The target is a PIG-L domain-containing protein from a Hyphomicrobiales bacterium, possibly just one domain of it.

Target sequence: MSDIPSILTASERVFIVAPHPDDETLGCGGLIAATVDRGGSVFTLFVTDGGASHPESSAWSRRRLVSERQKEAEEALAILGAADQPRAFLRLRDTEIPKPDSPQWQPLVSSVIKLLVEFDPDLVVLPWRRDPHCDHRDAHALVTSALDLAGSPAQCIEYAIWLDELGAEEDFPVVGEVERIEFPIGPKQSLKEAALQAHATQLGAIDKDAPGGFLLKPETVARLITPVETYFTPCA

Its site lies between a strand and a helix, where greasy side chains are bordered by charged ones. The binder is a 69-residue minibinder that meets it mainly with its second helix.

Starting binder: VTIEEVYSELYELQEELEETDDIPYIYVEIEILKFRINRLKKEGGDKEEIEDLYDRLEDIKEKAKEKEQ

Co-folded model of the target and the binder:
């Protein structure tokens, strides 16, 4: 058995950044479950509300979908063993995370700083800096800015959701930028899959009422729900 | 943070809710206060005061939902 980095097996306060409700499960579900199982604390930050996933539904208004996705995320966390672990929902509209040059940026960064200071993580888990999806990149930029301004000593690792499926060559890590590390999740794989099922709206549950809406394809699920989770860590 | 500081923060947020159009900001501040109340409870804060803080936060959440409509 190869050695698993201690940041994955021994971190006490893990801060998970989820651009949309479901990313925490898809990218980090095993890590969340394992951290809570060993007595650690997990804070989960949901950056956007996910309300644009099914824009054409007459039965599922944007407001109804946002409410349902928050309930799904809370149920997923409960399945992972994190029902009593802290979380925050920023409720930004998906695709509309403020940019650094907007007037909304500094108040938002300040709010994230407050969360980081209050939780005091030793590990922060971010979406990949060049994920093909803009919300993943923007969430990465938001939280790294907050970490820098807070002077946080936390270690950071990154997870990719859309990189392998949709990434162009320039989206992938360049030589020397990061190391790929693997976290075997063992029996937590079944918890991760069960938690994913809680995100029912993203798995086709409302497709009758919203044809052409977003769907997590079976091949996407098969790529992300595996016996290991893959993270990128800075090179030493 | 102390219980007294959280009461002050709740009062300030309630006033800001009446004055601002920035509803996403209000929801962010609600989550921060929720985190602080949860921490006070975990650290053994007075049970009656903790319950009152949760009730006041819920009132603010209801007003924020009404303002969104």
């Amino acid at each position: 058995m190869s050695d698993i980095p201690s940041i994955l097996t021994a971190s006490e306060r893990v801060f998970i950044v989820a651009p949309h409700p479901d990313d925490e499960t898809l990218g980090c579900g095993g890590l969340i479950a394992a951290t809570v199982d060993r007595g650690g604390s997990v804070f989960t930050l949901f950056v956007t509300d996910g309300g644009a996933s099914h824009p054409e539904s007459s039965a599922w208004s944007r407001r109804r979908l946002v409410s349902e996705r928050q309930k799904e995320a809370e149920e997923a966390l409960a399945i992972l063993g994190a029902a009593d672990q802290p979380r925050a929902f920023l409720r930004l509209r998906d695709t509309e995370i403020p940019k650094p040059d907007s007037p909304q940026w500094q108040p938002l960064v300040s709010s994230v700083i407050k969360l980081l200071v209050e939780f005091d993580p030793d590990l922060v888990v971010l979406p990949w800096r060049r994920d093909p999806h803009c919300d993943h990149r923007d969430a990465h930029a938001l939280v790294t800015s907050a970490l820098d301004l807070a002077g946080s000593p936390a270690q950071c690792i990154e997870y990719a959701i859309w990189l392998d499926e949709l990434g162009a060559e320039e989206d992938f890590p360049v030589v020397g930028e990061v190391e790929r590390i693997e976290f075997p999740i063992g029996p937590k794989q079944s918890l991760k899959e069960a938690a994913l099922q809680a995100h029912a709206t993203q798995l086709g549950a409302i497709d009758k009422d919203a044809p052409g809406g977003f769907l997590l394809k079976p091949e996407t699920v098969a790529r992300l729900i595996t016996p290991v989770e893959t993270y990128f860590t800075p090179c030493a | 943070v102390t219980i007294e500081e959280v009461y002050s923060e709740l009062y300030e947020l309630q006033e800001e809710l009446e004055e601002t159009d920035d509803i996403p900001y209000i929801y962010v501040e609600i989550e921060i206060l929720k985190f602080r109340i949860n921490r006070l409870k975990k650290e053994g804060g007075d049970k009656e005061e903790i319950e009152d803080l949760y009730d006041r936060l819920e009132d603010i959440k209801e007003k924020a939902k009404e303002k969104e409509q």

The target's Phe43, Pro86, Leu90, Leu115 and Phe119 supply nonpolar surface, with Arg91, Lys114 and Glu118 around it. Every structure and binding change described here is computed, not observed in an experiment.

What happens when the binder takes V28A, E29D, E31D and I32K?

Predicted affinity decreases sharply, and the model cannot place the binder reliably. In the starting design, which remains the current lead, the binder's Ile32 rests against the target's Ser111, Lys114 and Leu115. A lysine there would bring positive charge beside Lys114, a plausible problem, though the other replacements could contribute.

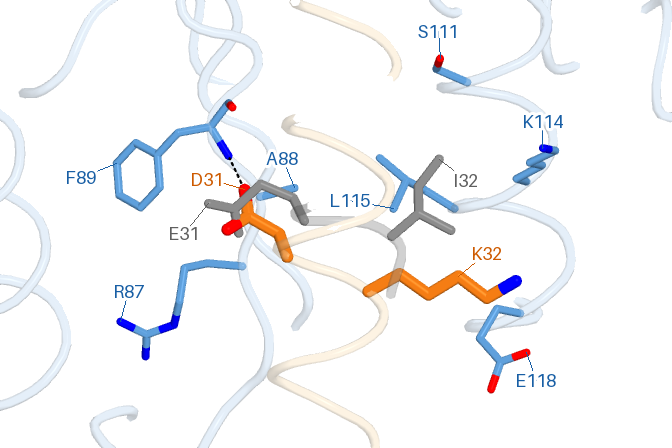
E31D and I32K near the target's Ala88, Phe89, Lys114 and Leu115, with old side chains gray, new ones orange and target residues blue. Throughout, dashed lines are the polar contacts of just the one model drawn; the text follows the consensus of the predictions, so the two can differ.

How do E31P, I32M, R36H and E68L fare?

They bring a large predicted loss, with no dependable pose. Proline at position 31 probably disrupts the binding helix, and histidine is unlikely to preserve the salt bridge from the binder's Arg36 to the target's Glu118.

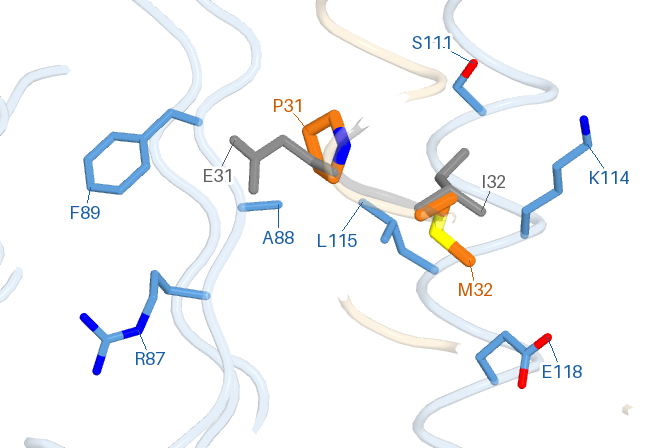
I32M and E31P, overlaid on the earlier pose, near the target's Ala88, Phe89 and Leu115.

What about P24S, E31N, I32V and E68D?

The predicted loss is large and the binding geometry uncertain. The binder's Pro24 and Glu68 only graze the target, so suspicion falls more on Glu31, which lies against the target's Ala88 and Phe89, and on the shortening of Ile32.

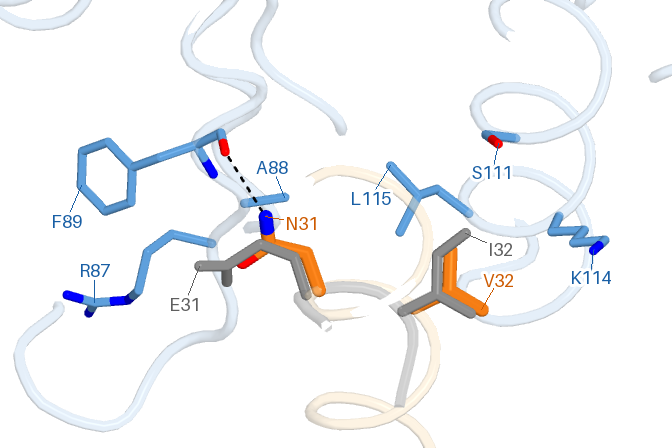
E31N and I32V beside the target's Ala88, Phe89, Ser111 and Leu115.

What follows from Y27D, I32E, R39S and E68R?

Predicted affinity decreases steeply, and no trustworthy complex emerges. This step removes the binder's Tyr27 ring from the target's Arg91, puts charge where Ile32 meets Leu115, and gives up Arg39's hydrogen bond to the target backbone. Any of these could matter.

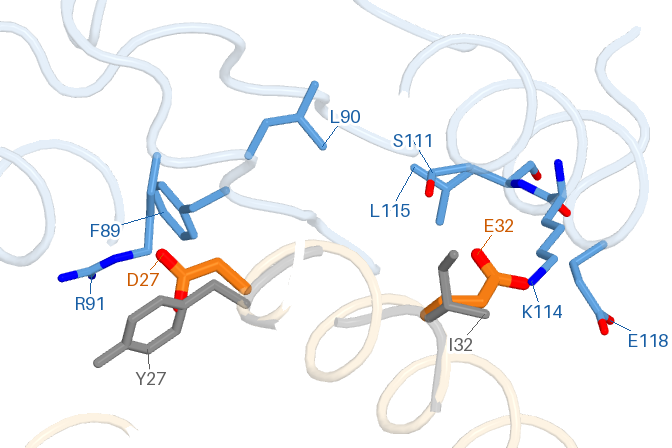
I32E and Y27D, overlaid on the earlier pose, near the target's Arg91, Lys114 and Leu115.

What does R39F do alone?

It gives a predicted loss. The binder's Arg39 donates a hydrogen bond to the backbone of the target's Glu118, whereas phenylalanine has no side-chain donor and merely brushes that residue. This edge appears to suit a long polar group.

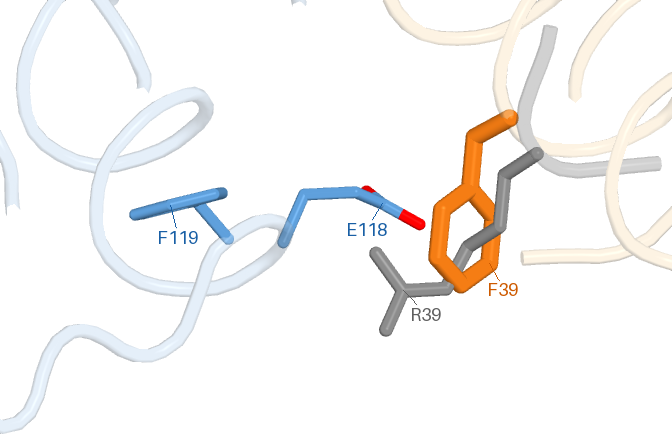
R39F beside the target's Glu118 and Phe119.

How does the binder respond to V28A, E29Q, L33I and R39K?

Predicted affinity decreases and the pose moves. Gln29 gives up glutamate's hydrogen bond to the target's Ser111 and its salt bridge to Lys114. Ala28 only skims Leu90 and Leu115, Lys39 finds no lasting partner, and the binder's Ile32 leaves Ser111. Position 33 makes no stable contact either way. The weakened polar contacts are a likely cause.

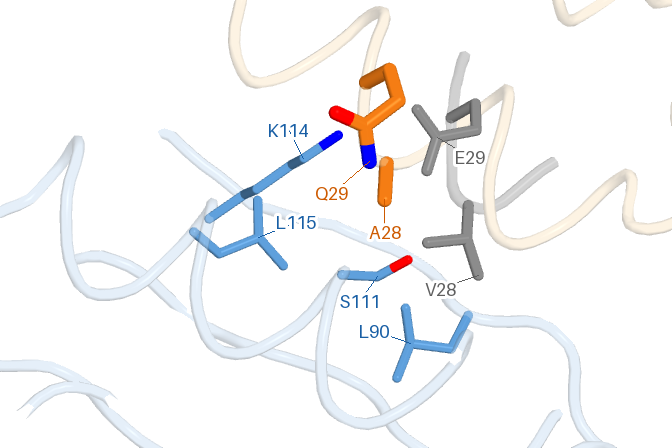
V28A and E29Q near the target's Leu90, Ser111, Lys114 and Leu115.

What comes of V28I, E29M, F35V and R36K?

A large predicted loss results, with the binder's placement unresolved. Methionine cannot pair with the target's Lys114 as Glu29 does, and valine probably covers little of the patch that the binder's Phe35 occupies among Phe43, Pro86, Glu118 and Phe119.

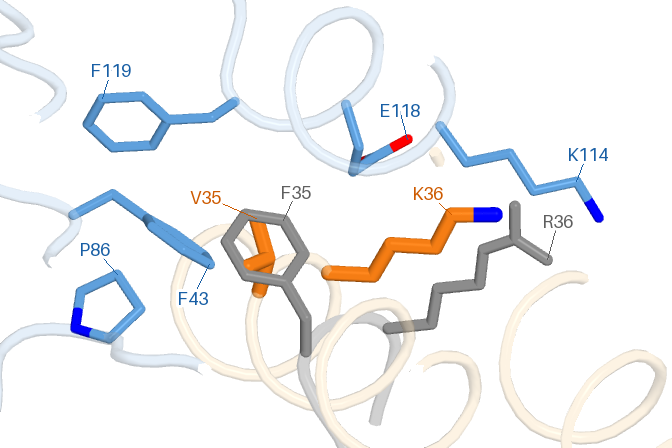
F35V and R36K near the target's Phe43, Pro86, Glu118 and Phe119.

What is the effect of F35A by itself?

Predicted affinity decreases. Alanine keeps contact with the target's Glu118 but no longer reaches Phe43, Pro86 or Phe119. The binder resettles, with Val28 moving from the target's Leu90 to Leu115, Ile32 trading Ser111 for Glu118, and Glu29 losing its bond to Ser111. Even a new salt bridge from the binder's Glu68 to Arg91 apparently cannot repay the lost nonpolar packing.

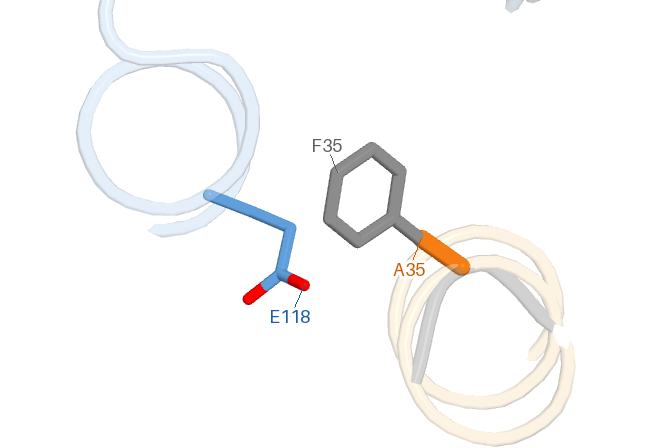
F35A beside the target's Glu118, with the old binder overlaid on the new pose.

And Y27F?

Removing this hydroxyl gives a predicted loss. The ring still leans on the target's Arg91, and the binder's Glu68 gains a salt bridge to the same arginine, so the contacts do not explain the result.

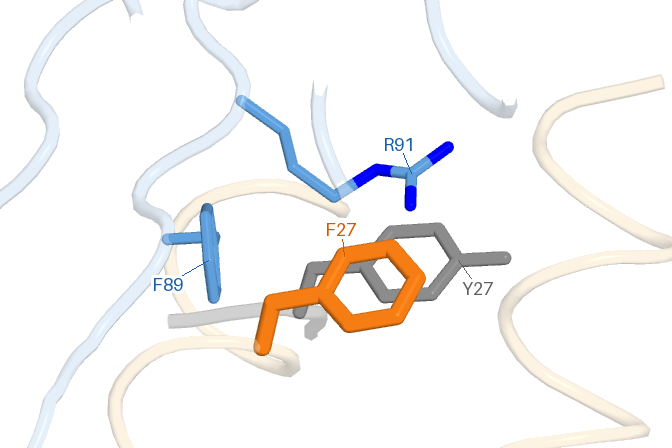
Y27F beside the target's Phe89 and Arg91.

Where do V28I, F35L, R36L and E68N lead?

Predicted affinity decreases greatly, and the model settles on no convincing arrangement. Leucine keeps position 35 nonpolar but changes its shape, while at position 36 it cannot form arginine's salt bridge with the target's Glu118. Their effects cannot be separated from the rest.

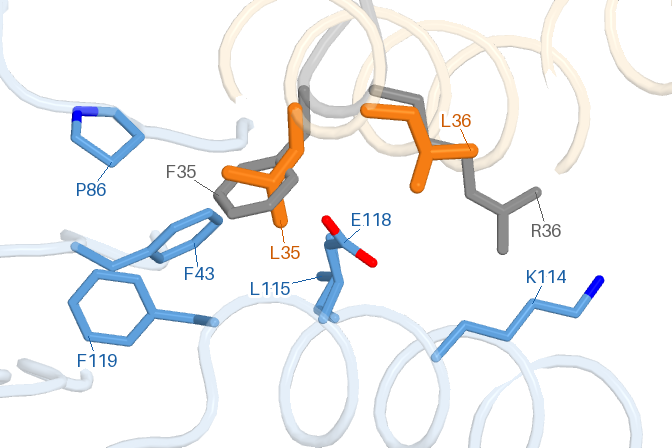
F35L and R36L near the target's Phe43, Pro86, Glu118 and Phe119.

What does the single replacement E31L do?

It causes a large predicted loss and leaves the pose in doubt. The binder's Glu31 lies against the target's strand at Ala88 and Phe89. Greasiness alone is evidently not enough there, and branched leucine may be too bulky.

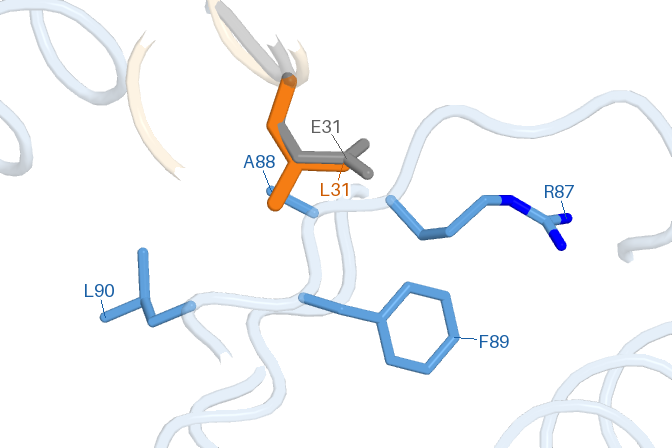
E31L, overlaid on the earlier pose, beside the target's Arg87, Ala88, Phe89 and Leu90.

How do Y27R, E29Q, E31Q and R36S turn out?

The predicted loss is severe, with no reliable docking. Arginine at position 27 would face the target's like-charged Arg91, and the replacements at 29 and 36 remove the charges that pair with Lys114 and Glu118. Gln31 keeps roughly the bulk of glutamate.

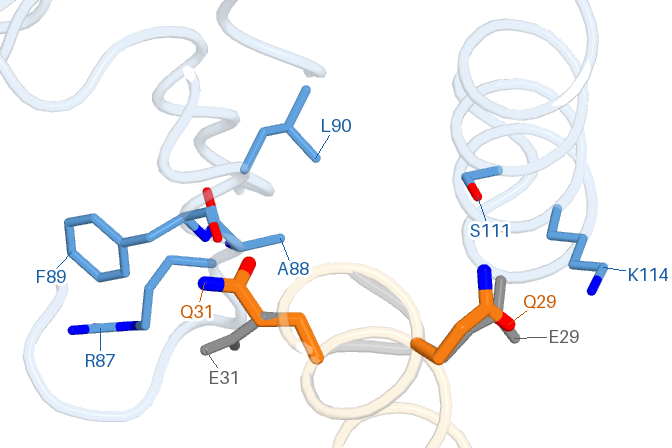
E31Q and E29Q, overlaid on the earlier pose, near the target's Ala88, Phe89, Ser111 and Lys114.

What happens with E29Y alone?

Predicted affinity decreases dramatically, and the model loses track of where the binder belongs. A large neutral ring replaces the carboxylate that engages the target's Ser111 and Lys114. Lost charge pairing, crowding or both may be responsible.

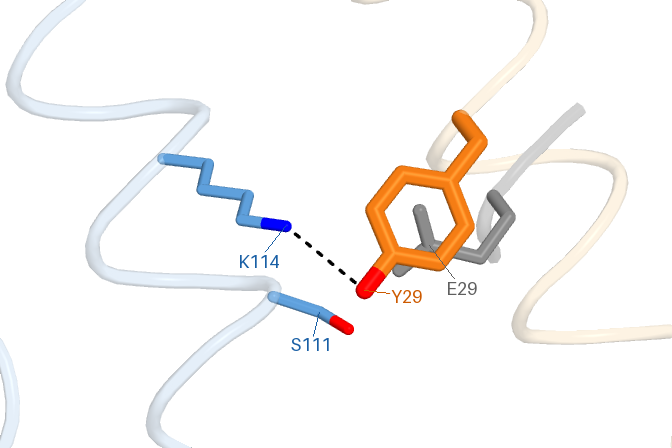
E29Y beside the target's Ser111 and Lys114.

What does E31A do?

It brings a large predicted gain and becomes the current lead. Alanine retains contact with the target's Ala88 but not Phe89, and the binder shifts. Its Pro24 now nestles against the target's Leu90, Leu92 and Leu108, while Val28 leaves Leu90 and both Glu29 and Ile32 release Ser111.

A small, helix-friendly residue probably lets the helix seat better against the strand, and avoids burying a charge. That fits the results with leucine and glutamine, which are bulky, and with aspartate, asparagine and proline, which suit helices poorly, although only leucine among these is tested alone.

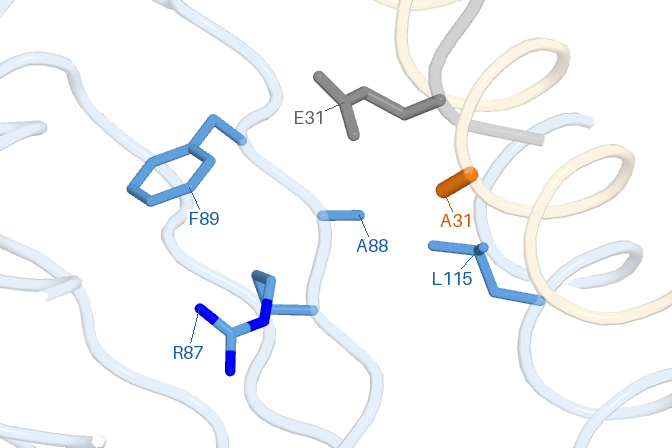
E31A near the target's Arg87, Ala88, Phe89 and Leu115.

What happens when Y27F, V28A, F35M and E68D are added to that design?

Predicted affinity increases, making this the current lead. Flexible Met35 keeps the contacts with the target's Pro86, Glu118 and Phe119 and also reaches Phe43, which the ring misses in the shifted pose. The binder's Ala31 now meets Phe43 too. Ala28 retains Leu115 while leaving Ser111, Phe27 stays against Arg91, and Asp68 keeps the salt bridge to that arginine.

A snugger fit around Phe43 may explain the gain, but no single replacement can be credited. Y27F alone gives a predicted loss in the starting design, so it either acts differently here or is outweighed.

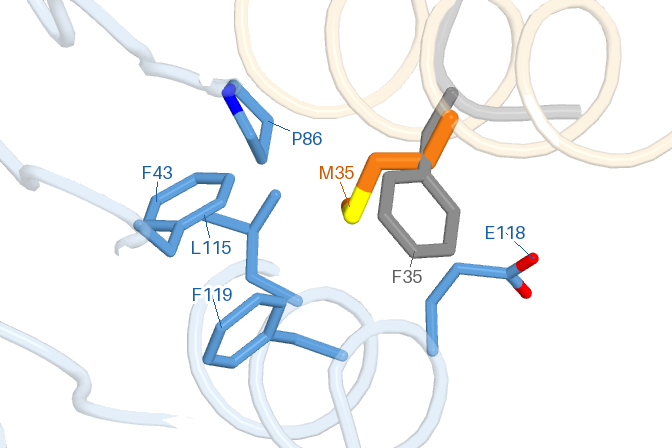
F35M among the target's Phe43, Pro86, Leu115, Glu118 and Phe119.

How does this design take Y25D, I32V, E48A and E66D?

There is a large predicted loss, and the pose becomes unreliable. The binder's Tyr25 only grazes the target, and Glu48 and Glu66, in its third helix, have no persistent contact with it. Shortening Ile32, which lies against the target's Lys114, Leu115 and Glu118, is the likeliest cause, though effects on the binder's fold remain possible.

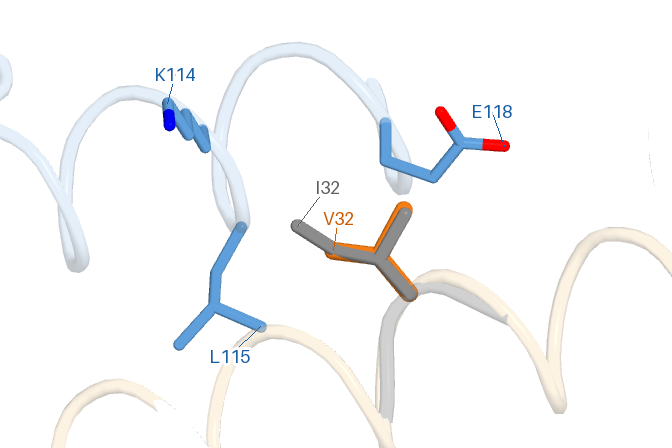
I32V, overlaid on the earlier pose, beside the target's Lys114, Leu115 and Glu118.

What do D22Y, Y25E, A28V and R39A do?

Predicted affinity decreases, so they are not kept. Tyr22 lies against the target's Pro107 and hydrogen-bonds to the Leu108 backbone, Glu25 engages Ser111 and Lys114, and Val28 adds contact with Ser111. However, Ala39 drops the salt bridge that arginine makes with Glu118 in the current lead, the binder's Pro24 leaves Leu90, and Ile32 leaves Leu115. The new contacts seem worth less than those they displace.

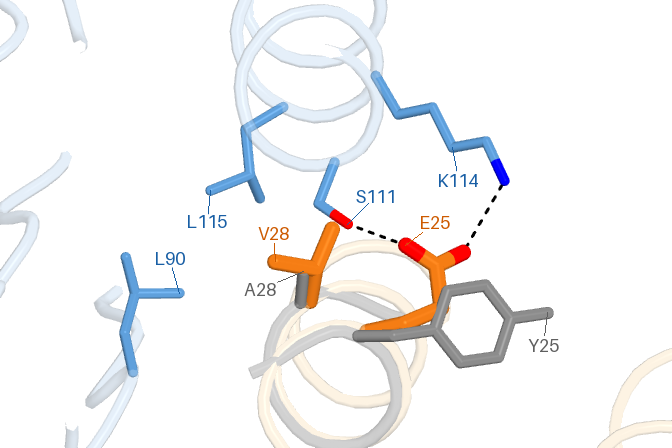
A28V and Y25E near the target's Leu90, Ser111, Lys114 and Leu115.

Which design comes out best overall?

It carries Y27F, V28A, E31A, F35M and E68D, with a large predicted gain over the start and a confidently modelled interface.

Final binder: VTIEEVYSELYELQEELEETDDIPYIFAEIAILKMRINRLKKEGGDKEEIEDLYDRLEDIKEKAKEKDQ

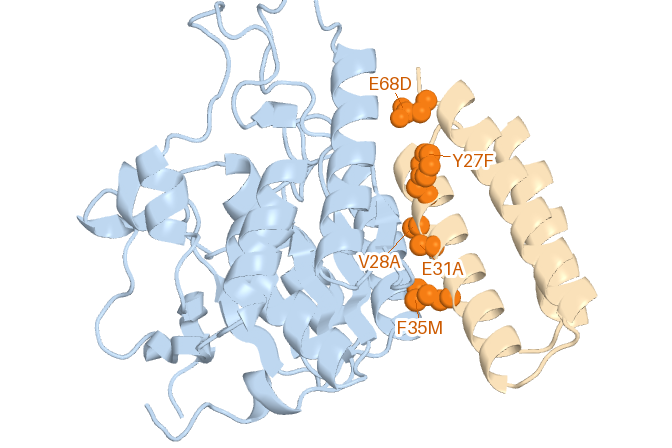
The final complex, with the target pale blue, the binder pale orange and side chains that differ from the start as orange spheres.

What does this target want from a binder?

The predictions favor a helix with a closely fitted nonpolar face. The clearest preference is alanine at binder position 31, against the target's Phe43 and Ala88. Position 35 needs enough nonpolar reach for Phe43, Pro86 and Phe119, which methionine supplies. Ile32 and a small residue at 28 cover Leu115, and Pro24 meets Leu90, Leu92 and Leu108. Every step that replaces Ile32 gives a large predicted loss, although none changes it alone.

Around this core, the predictions favor complementary charges: the binder's Glu29 for Lys114, Arg36 and Arg39 for Glu118, and an acid at 68 for Arg91, which also supports the ring at 27. They disfavor bulk at 31, alanine at 35, aromatic rings at 29 or 39, and new edge contacts that come at the expense of central packing.